Interviewer: A threonine sits on a beta strand beside the helices of our target, a DUF2007 domain-containing protein from Bacillota. The binder is a nanobody, and both chains are numbered sequentially.

Target: MNCPECDSNLYDVNHPCPKCGLDLSRSAWVVIATITPPEDAVLESLIQSFGIPVRLIHSVGSVLGLAIGPLGEVKIAVPEQYAARVRQLLAAEAEERS

Starting nanobody: DVQLVESGGGSVQAGGSLRLSCAASGKTGSILTMGWFRQAPGKEREGVAAGIRVGGRTYYADSVKGRFTVSLDNAENTVYLQMNSLKPEDTALYYCAASQLILFSFSDEDEIDYWGQGTQVTVSS

Co-folded model of the target and the binder:
Amino acid sequence: MNCPECDSNLYDVNHPCPKCGLDLSRSAWVVIATITPPEDAVLESLIQSFGIPVRLIHSVGSVLGLAIGPLGEVKIAVPEQYAARVRQLLAAEAEERS
Amino acid sequence: DVQLVESGGGSVQAGGSLRLSCAASGKTGSILTMGWFRQAPGKEREGVAAGIRVGGRTYYADSVKGRFTVSLDNAENTVYLQMNSLKPEDTALYYCAASQLILFSFSDEDEIDYWGQGTQVTVSS
Repeated sequence: MNCPECDSNLYDVNHPCPKCGLDLSRSAWVVIATITPPEDAVLESLIQSFGIPVRLIHSVGSVLGLAIGPLGEVKIAVPEQYAARVRQLLAAEAEERS
Repeated sequence: DVQLVESGGGSVQAGGSLRLSCAASGKTGSILTMGWFRQAPGKEREGVAAGIRVGGRTYYADSVKGRFTVSLDNAENTVYLQMNSLKPEDTALYYCAASQLILFSFSDEDEIDYWGQGTQVTVSS
């Protein structure tokens, strides 16, 4: 994946950028989607294919030992430095398919 | 930085049809979901229908499924709401709404970034 500040190749989010020192492990994460399974896995894979770190935030309550809830929604988050880029890439993907 | 302009509201008899349009202008490249909320007199504003630019997925409130159809024109940055088989309980102020998020459930106002001024729909019995 590429550093959003200097476009250097990054190994992962847990190591600072070797060129500019940006530390994504300390970045704020912003929500870019509220969706449901199984589309959460599809969107996660798509964002990862752009080389962008992604987290899934589950809003799940336990009912009788089951990990399900009436909400069932999953929030998809990326580091704030990637948020605008992710929105642009997703919008461009939609235009390509239409 | 984004403006939403609604049109197409009006009065019809029960069983009739109306088509709402909402055009987005300005910095629209970040918008991923567009759709409609409505507010009937004395009630809270509620989500009605939405289209998601990625994947072509749509959302509908249970009360309008099978009667309303939302569609997006990505080239014109315009969302439409075709309302068929209208009932008096569909009478409301209809708001265009847009979000920078992909939203599968278009019902939480806190997730909406831009609002239109609203267009009135009145359905008489």

How much do we know about this pair?

Designer: Every structure and outcome here comes from computation, and none from experiment. The starting nanobody has no reliable modelled pose, so its contacts are unknown. Each design is compared with the parent sequence, meaning the best one so far, and substitutions are always in the binder.

Interviewer: Then what's the predicted verdict on L32F, which puts an aromatic ring in CDR1?

Designer: Unfavorable: weaker predicted binding. The pose remains uncertain, so no contact explains the loss.

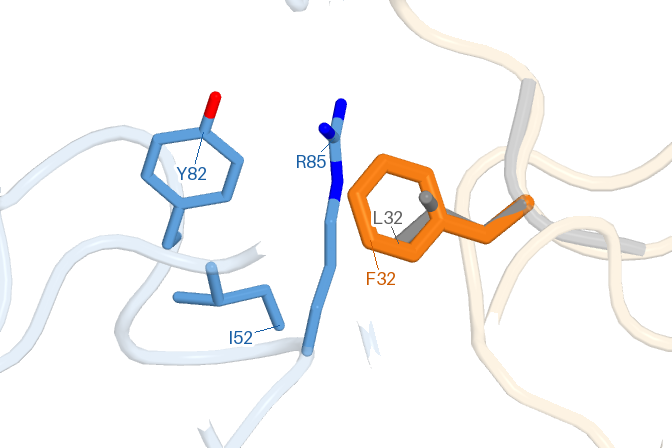
L32F near target I52, Y82 and R85, with the old binder laid onto the new pose, the old side chain gray, the new one orange and target residues blue. Throughout, dashed lines are the polar contacts of just the one model drawn; only those that persist from model to model count as bonds in the text.

Interviewer: Is I102L, in CDR3, likely to be harmful to binding?

Designer: Yes, likely harmful. Leucine keeps the size of isoleucine but moves the branch away from the backbone. Shape may matter here, though neither version docks convincingly.

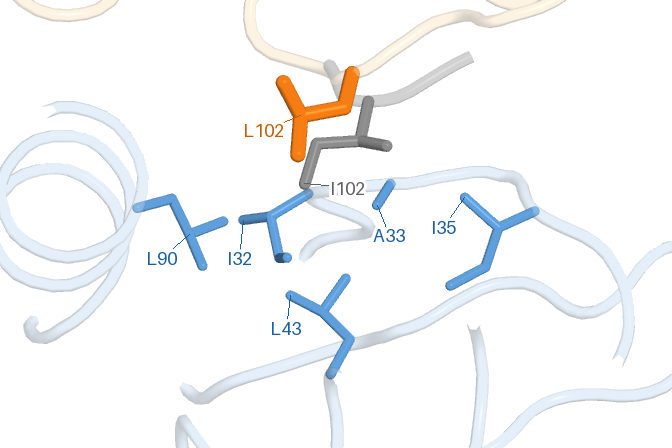
I102L with target I32, A33, I35, L43 and L90.

Interviewer: How does predicted binding shift, if at all, with the reverse exchange in CDR1, L32I?

Designer: It shifts downward. There is still no dependable pose from which to read a cause.

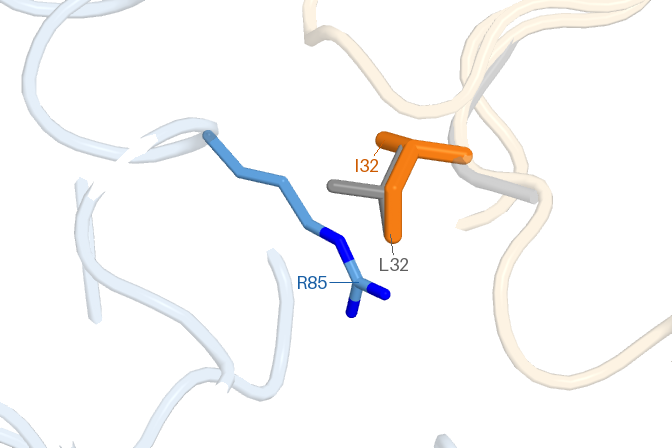
L32I near target R85, with the old binder laid onto the new pose.

Interviewer: V54I lengthens a CDR2 side chain by one carbon. What's the computed verdict?

Designer: Unfavorable: weaker predicted binding. The binder's placement stays unresolved, and so does the reason.

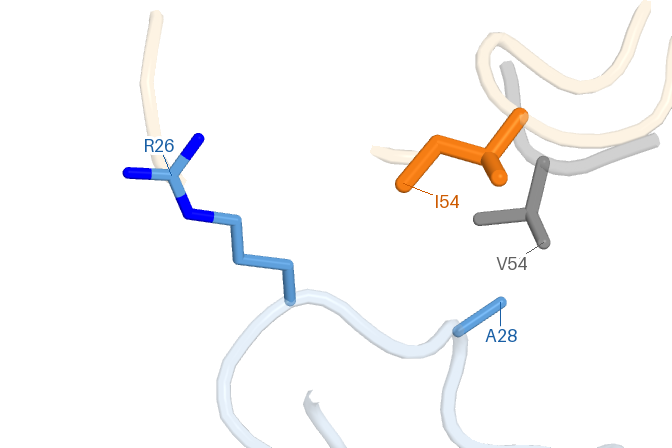
V54I near target R26 and A28, with the old binder laid onto the new pose.

Interviewer: Is F104V, which replaces a CDR3 ring with a small branched group, likely to hurt?

Designer: Yes, likely harmful. It gives up hydrophobic surface, but without a settled pose that explanation is a guess.

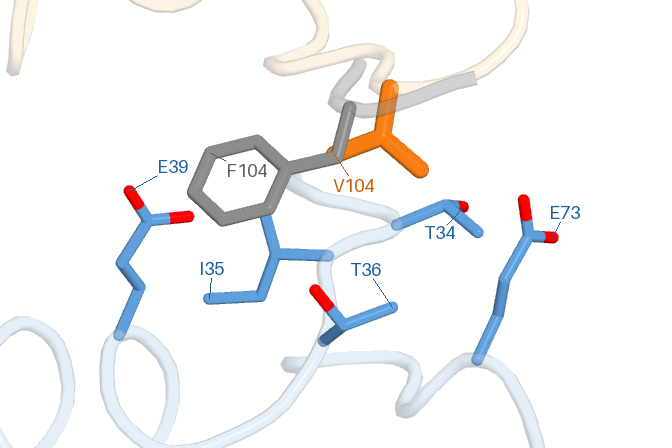
F104V with target T34, I35, T36, E39 and E73.

Interviewer: And how does modelled binding shift with I102V, one carbon shorter?

Designer: It shifts upward, and a credible pose appears. The backbone of binder V102 hydrogen-bonds to the backbone of target I32 and T34, while its side chain rests against A33 and I35. This resembles pairing along a beta strand. Valine and isoleucine both suit strands, so I infer that the smaller one fits the space better, whereas leucine is both larger and less suited to strands. This design becomes the parent sequence.

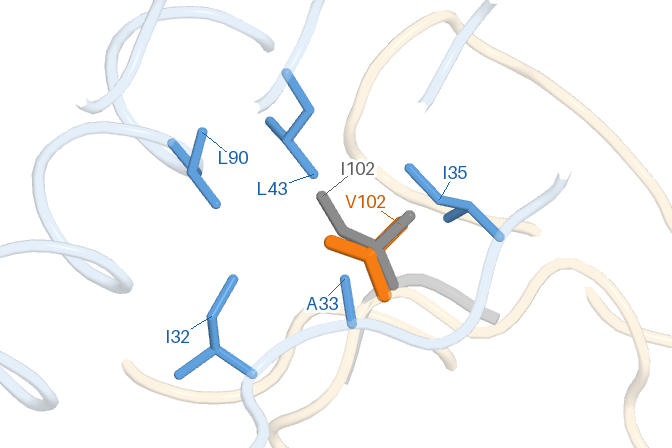
I102V with target I32, A33, I35, L43 and L90.

Interviewer: In that pose, binder L103 only grazes target T34. What's the predicted verdict on L103H?

Designer: Strongly unfavorable: much weaker predicted binding, and the pose becomes unreliable. So slight a contact doesn't account for that. Perhaps the leucine supports the shape of CDR3.

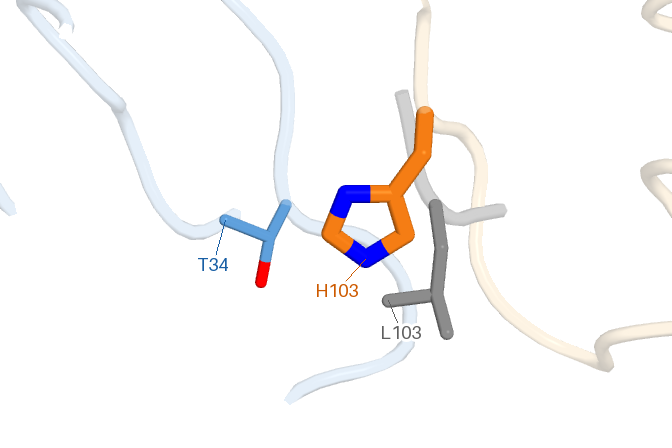
L103H beside target T34.

Interviewer: R53, in CDR2, forms a salt bridge with target E95. Is R53Y likely to be harmful?

Designer: Yes, likely harmful, and the model no longer places the binder with confidence. Tyrosine has no positive charge to offer the glutamate, which plausibly removes an anchor on the helix.

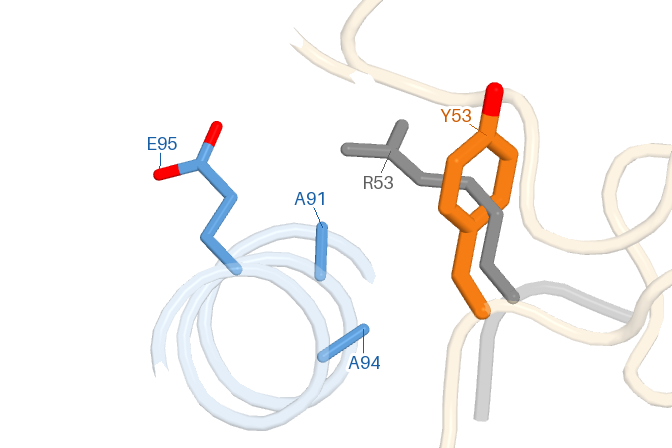
R53Y with target A91, A94 and E95.

Interviewer: Binder L101 lies against target V31 and I32. Which way, if any, does predicted binding move with L101E?

Designer: It moves upward. E101 keeps those contacts and adds a hydrogen bond to target T34, although the salt bridge between binder R57 and target E39 disappears. Glutamate's carbon stem can apparently cover the hydrophobic residues while its tip accepts a hydrogen bond. The parent sequence now carries I102V+L101E.

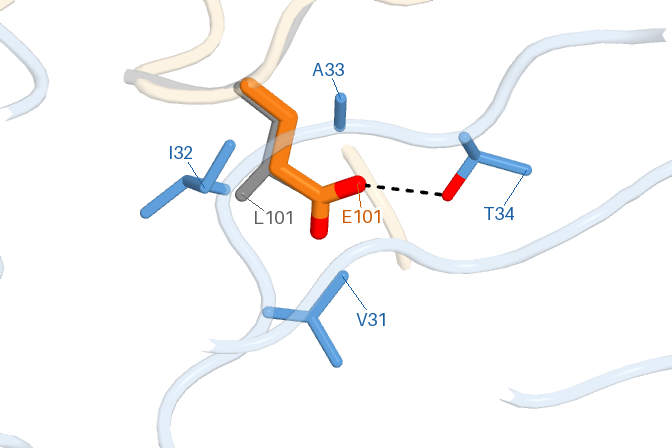
L101E with target V31, I32, A33 and T34.

Interviewer: Binder L32 now nestles against target R87, L90 and A91. What's the computed verdict on L32N?

Designer: Strongly unfavorable: much weaker predicted binding, with no trustworthy pose. Asparagine is nearly leucine's size but polar, probably a poor match for this largely nonpolar patch of helix. Phenylalanine and isoleucine also fall short in the starting background, so leucine's shape may count as well.

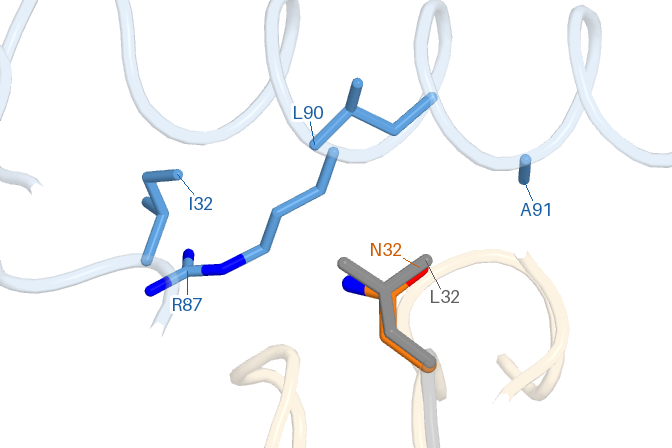
L32N with target I32, R87, L90 and A91, the variant laid onto the earlier design's pose.

Interviewer: Is L103A likely to hurt, trimming the leucine that brushes target T34?

Designer: Yes, likely very harmful, and the docking is again uncertain. A small side chain fares as badly as histidine, so crowding is unlikely to be the whole explanation. Leucine itself seems to supply something.

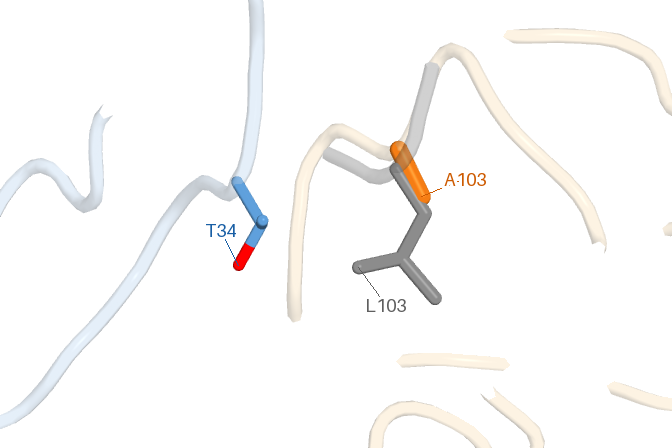
L103A beside target T34.

Interviewer: Binder F104 makes a backbone hydrogen bond with target T34 and leans on I35 and E39. How does modelled binding shift with F104L?

Designer: It shifts downward. Leucine keeps the same partners and the R57 salt bridge to target E39 returns, but binder V102 loses touch with target I35. The shorter side chain may leave this region less snugly filled.

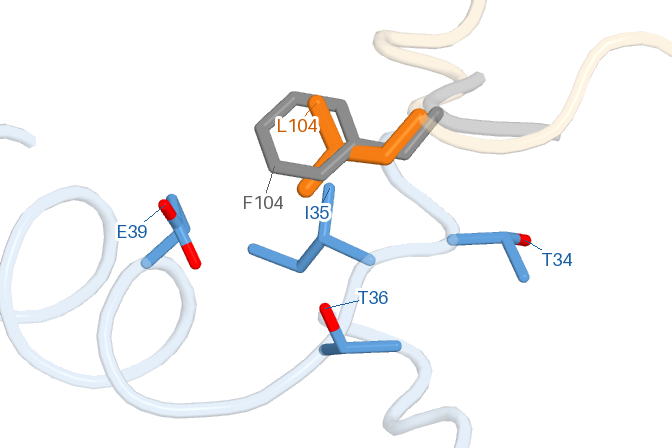
F104L with target T34, I35, T36 and E39.

Interviewer: What's the predicted verdict on F104M, at that same position?

Designer: Indifferent: no real change in predicted binding. Methionine keeps the backbone bond and the contacts with target I35 and E39, while binder R57 both touches E39 and pairs with its charge. A ring seems dispensable if the side chain reaches far enough, which valine and leucine may not. The parent sequence retains F104.

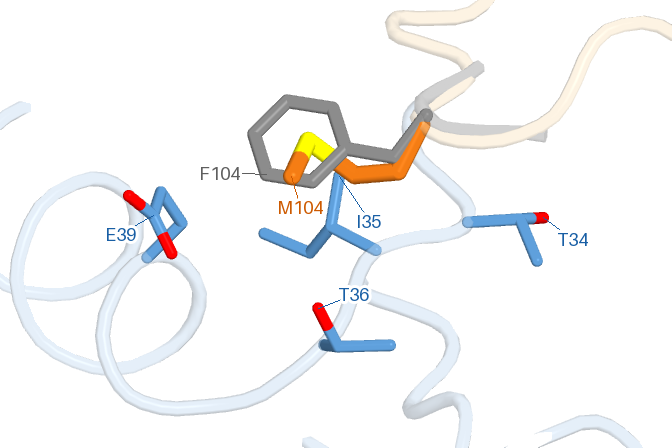
F104M with target T34, I35, T36 and E39.

Interviewer: In the current parent sequence, V54 touches target L90. Is V54I likely to be harmful in this background?

Designer: No, likely neutral. Isoleucine reaches target A94 as well as L90, and R57 bridges to target E39, with no net predicted gain, so valine stays. The same substitution is unfavorable in the starting sequence, which shows how an outcome can depend on the rest of the binder.

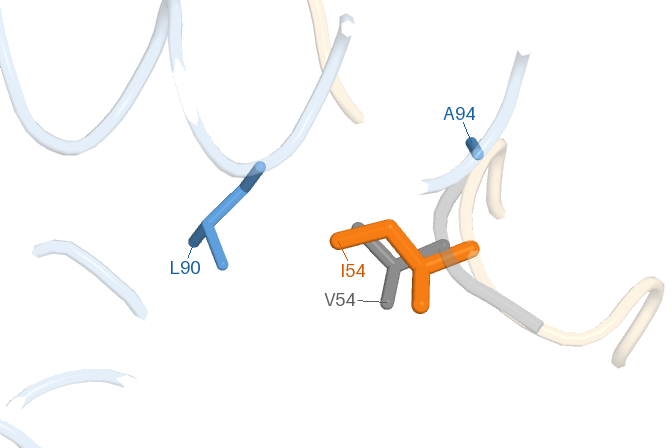
V54I with target L90 and A94.

Interviewer: Binder E101 contacts target V31 and I32 and hydrogen-bonds to T34. How does predicted binding shift with E101S?

Designer: It shifts sharply downward, and no clear pose survives. Serine can form hydrogen bonds, but is probably too short to cover the hydrophobic residues or reach the threonine. Leucine and glutamate both offer more length.

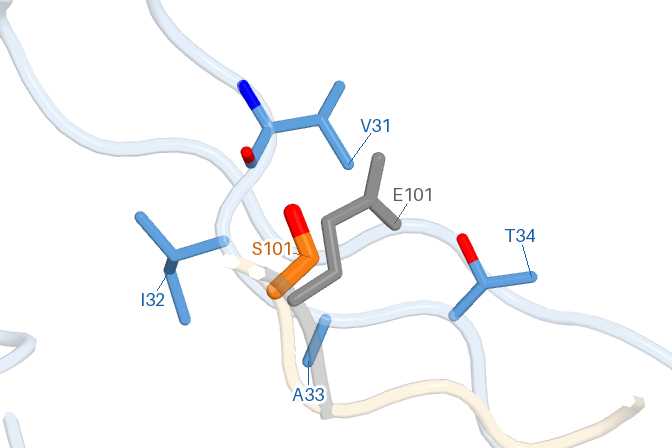
E101S with target V31, I32, A33 and T34, the variant laid onto the earlier design's pose.

Interviewer: G55, in CDR2, has no consistent contact with the target. What's the computed verdict on G55F?

Designer: Favorable: stronger predicted binding. The ring settles against target E39, V42 and L43, and the R57 salt bridge to E39 is restored. That bridge also appears in designs that bring no gain, so the likelier cause is the ring covering hydrophobic helix surface that glycine leaves bare. G55F joins the parent sequence.

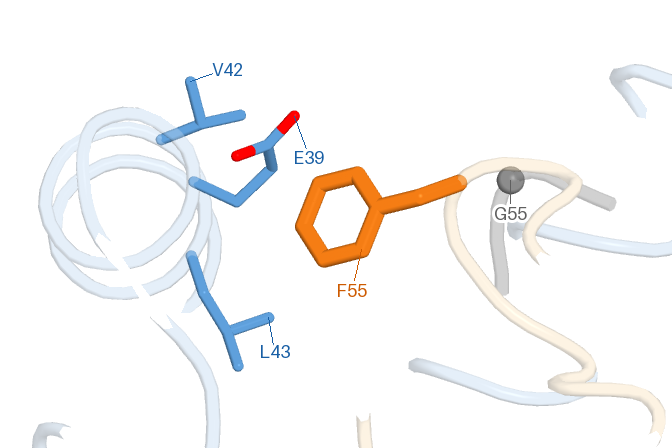
G55F with target E39, V42 and L43.

Interviewer: Is L103E likely to be harmful, putting a charge where leucine skims target T34?

Designer: Yes, likely very harmful. E103 still makes only a glancing contact, but binder E101 loses its hydrogen bond to T34. The nearby glutamates might repel each other. Since histidine and alanine are also costly, however, the common factor is probably the loss of leucine's hydrophobic bulk.

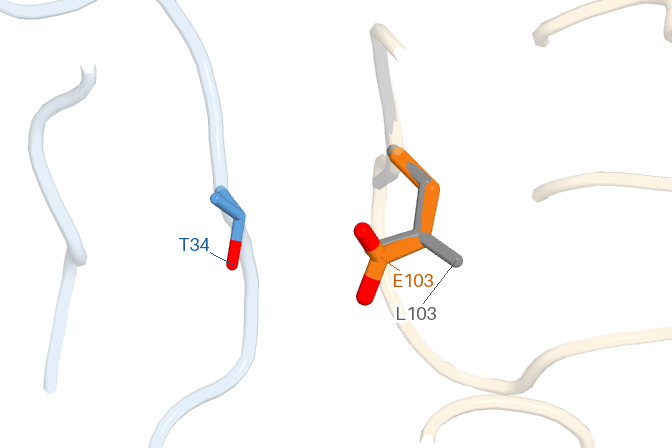
L103E beside target T34.

Interviewer: E111, in CDR3, hydrogen-bonds to target T34 and forms a salt bridge with K75. How does modelled binding shift with E111D?

Designer: It doesn't shift appreciably, although the shorter aspartate makes no lasting contact with the target. Those polar interactions may contribute little overall, perhaps because water competes for them. The parent sequence keeps E111.

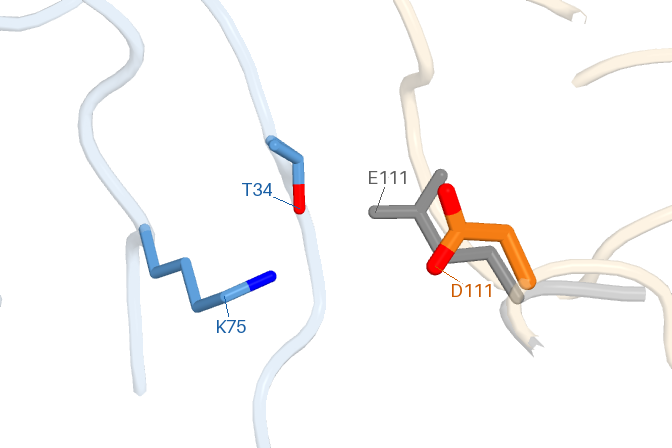
E111D with target T34 and K75.

Interviewer: Which design comes out best overall?

Designer: The one carrying G55F+L101E+I102V. Its predicted binding is far better than that of the starting nanobody, though the modelled interface is only moderately confident.

Final nanobody: DVQLVESGGGSVQAGGSLRLSCAASGKTGSILTMGWFRQAPGKEREGVAAGIRVFGRTYYADSVKGRFTVSLDNAENTVYLQMNSLKPEDTALYYCAASQEVLFSFSDEDEIDYWGQGTQVTVSS

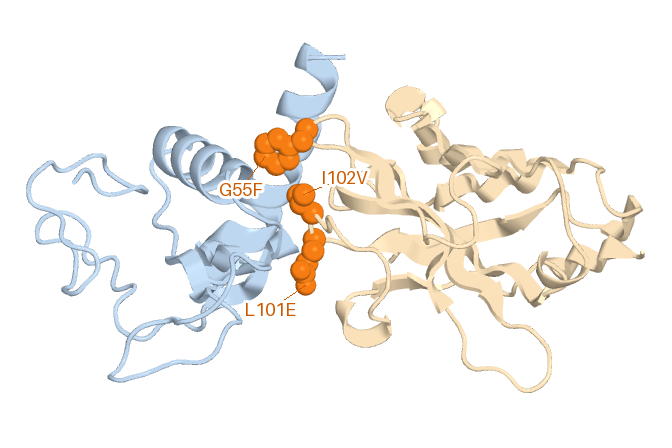
The whole final complex, with the target pale blue, the binder pale orange and the side chains that differ from the start as orange spheres.

Interviewer: So what does this target want from a binder?

Designer: The predictions favor a CDR3 that pairs with the strand around target T34, using the backbone at binder positions 102 and 104. They favor compact valine at 102, phenylalanine or methionine at 104, and a side chain at 101 long enough to cover target V31 and I32, preferably glutamate, which also reaches T34. Leucine belongs at 103, despite how little it touches.

On the helices, they favor binder L32 against target R87, L90 and A91, a positive R53 opposite target E95, and phenylalanine at 55 over target V42 and L43. Binder S30 and Q100 also meet target R87, but neither is varied, so their importance is unknown. Positions 54 and 111 appear to tolerate conservative changes once the pose is established.

The predictions argue against polar asparagine at 32, tyrosine at 53, serine at 101, leucine at 102, shorter branched side chains at 104, and histidine, alanine or glutamate at 103.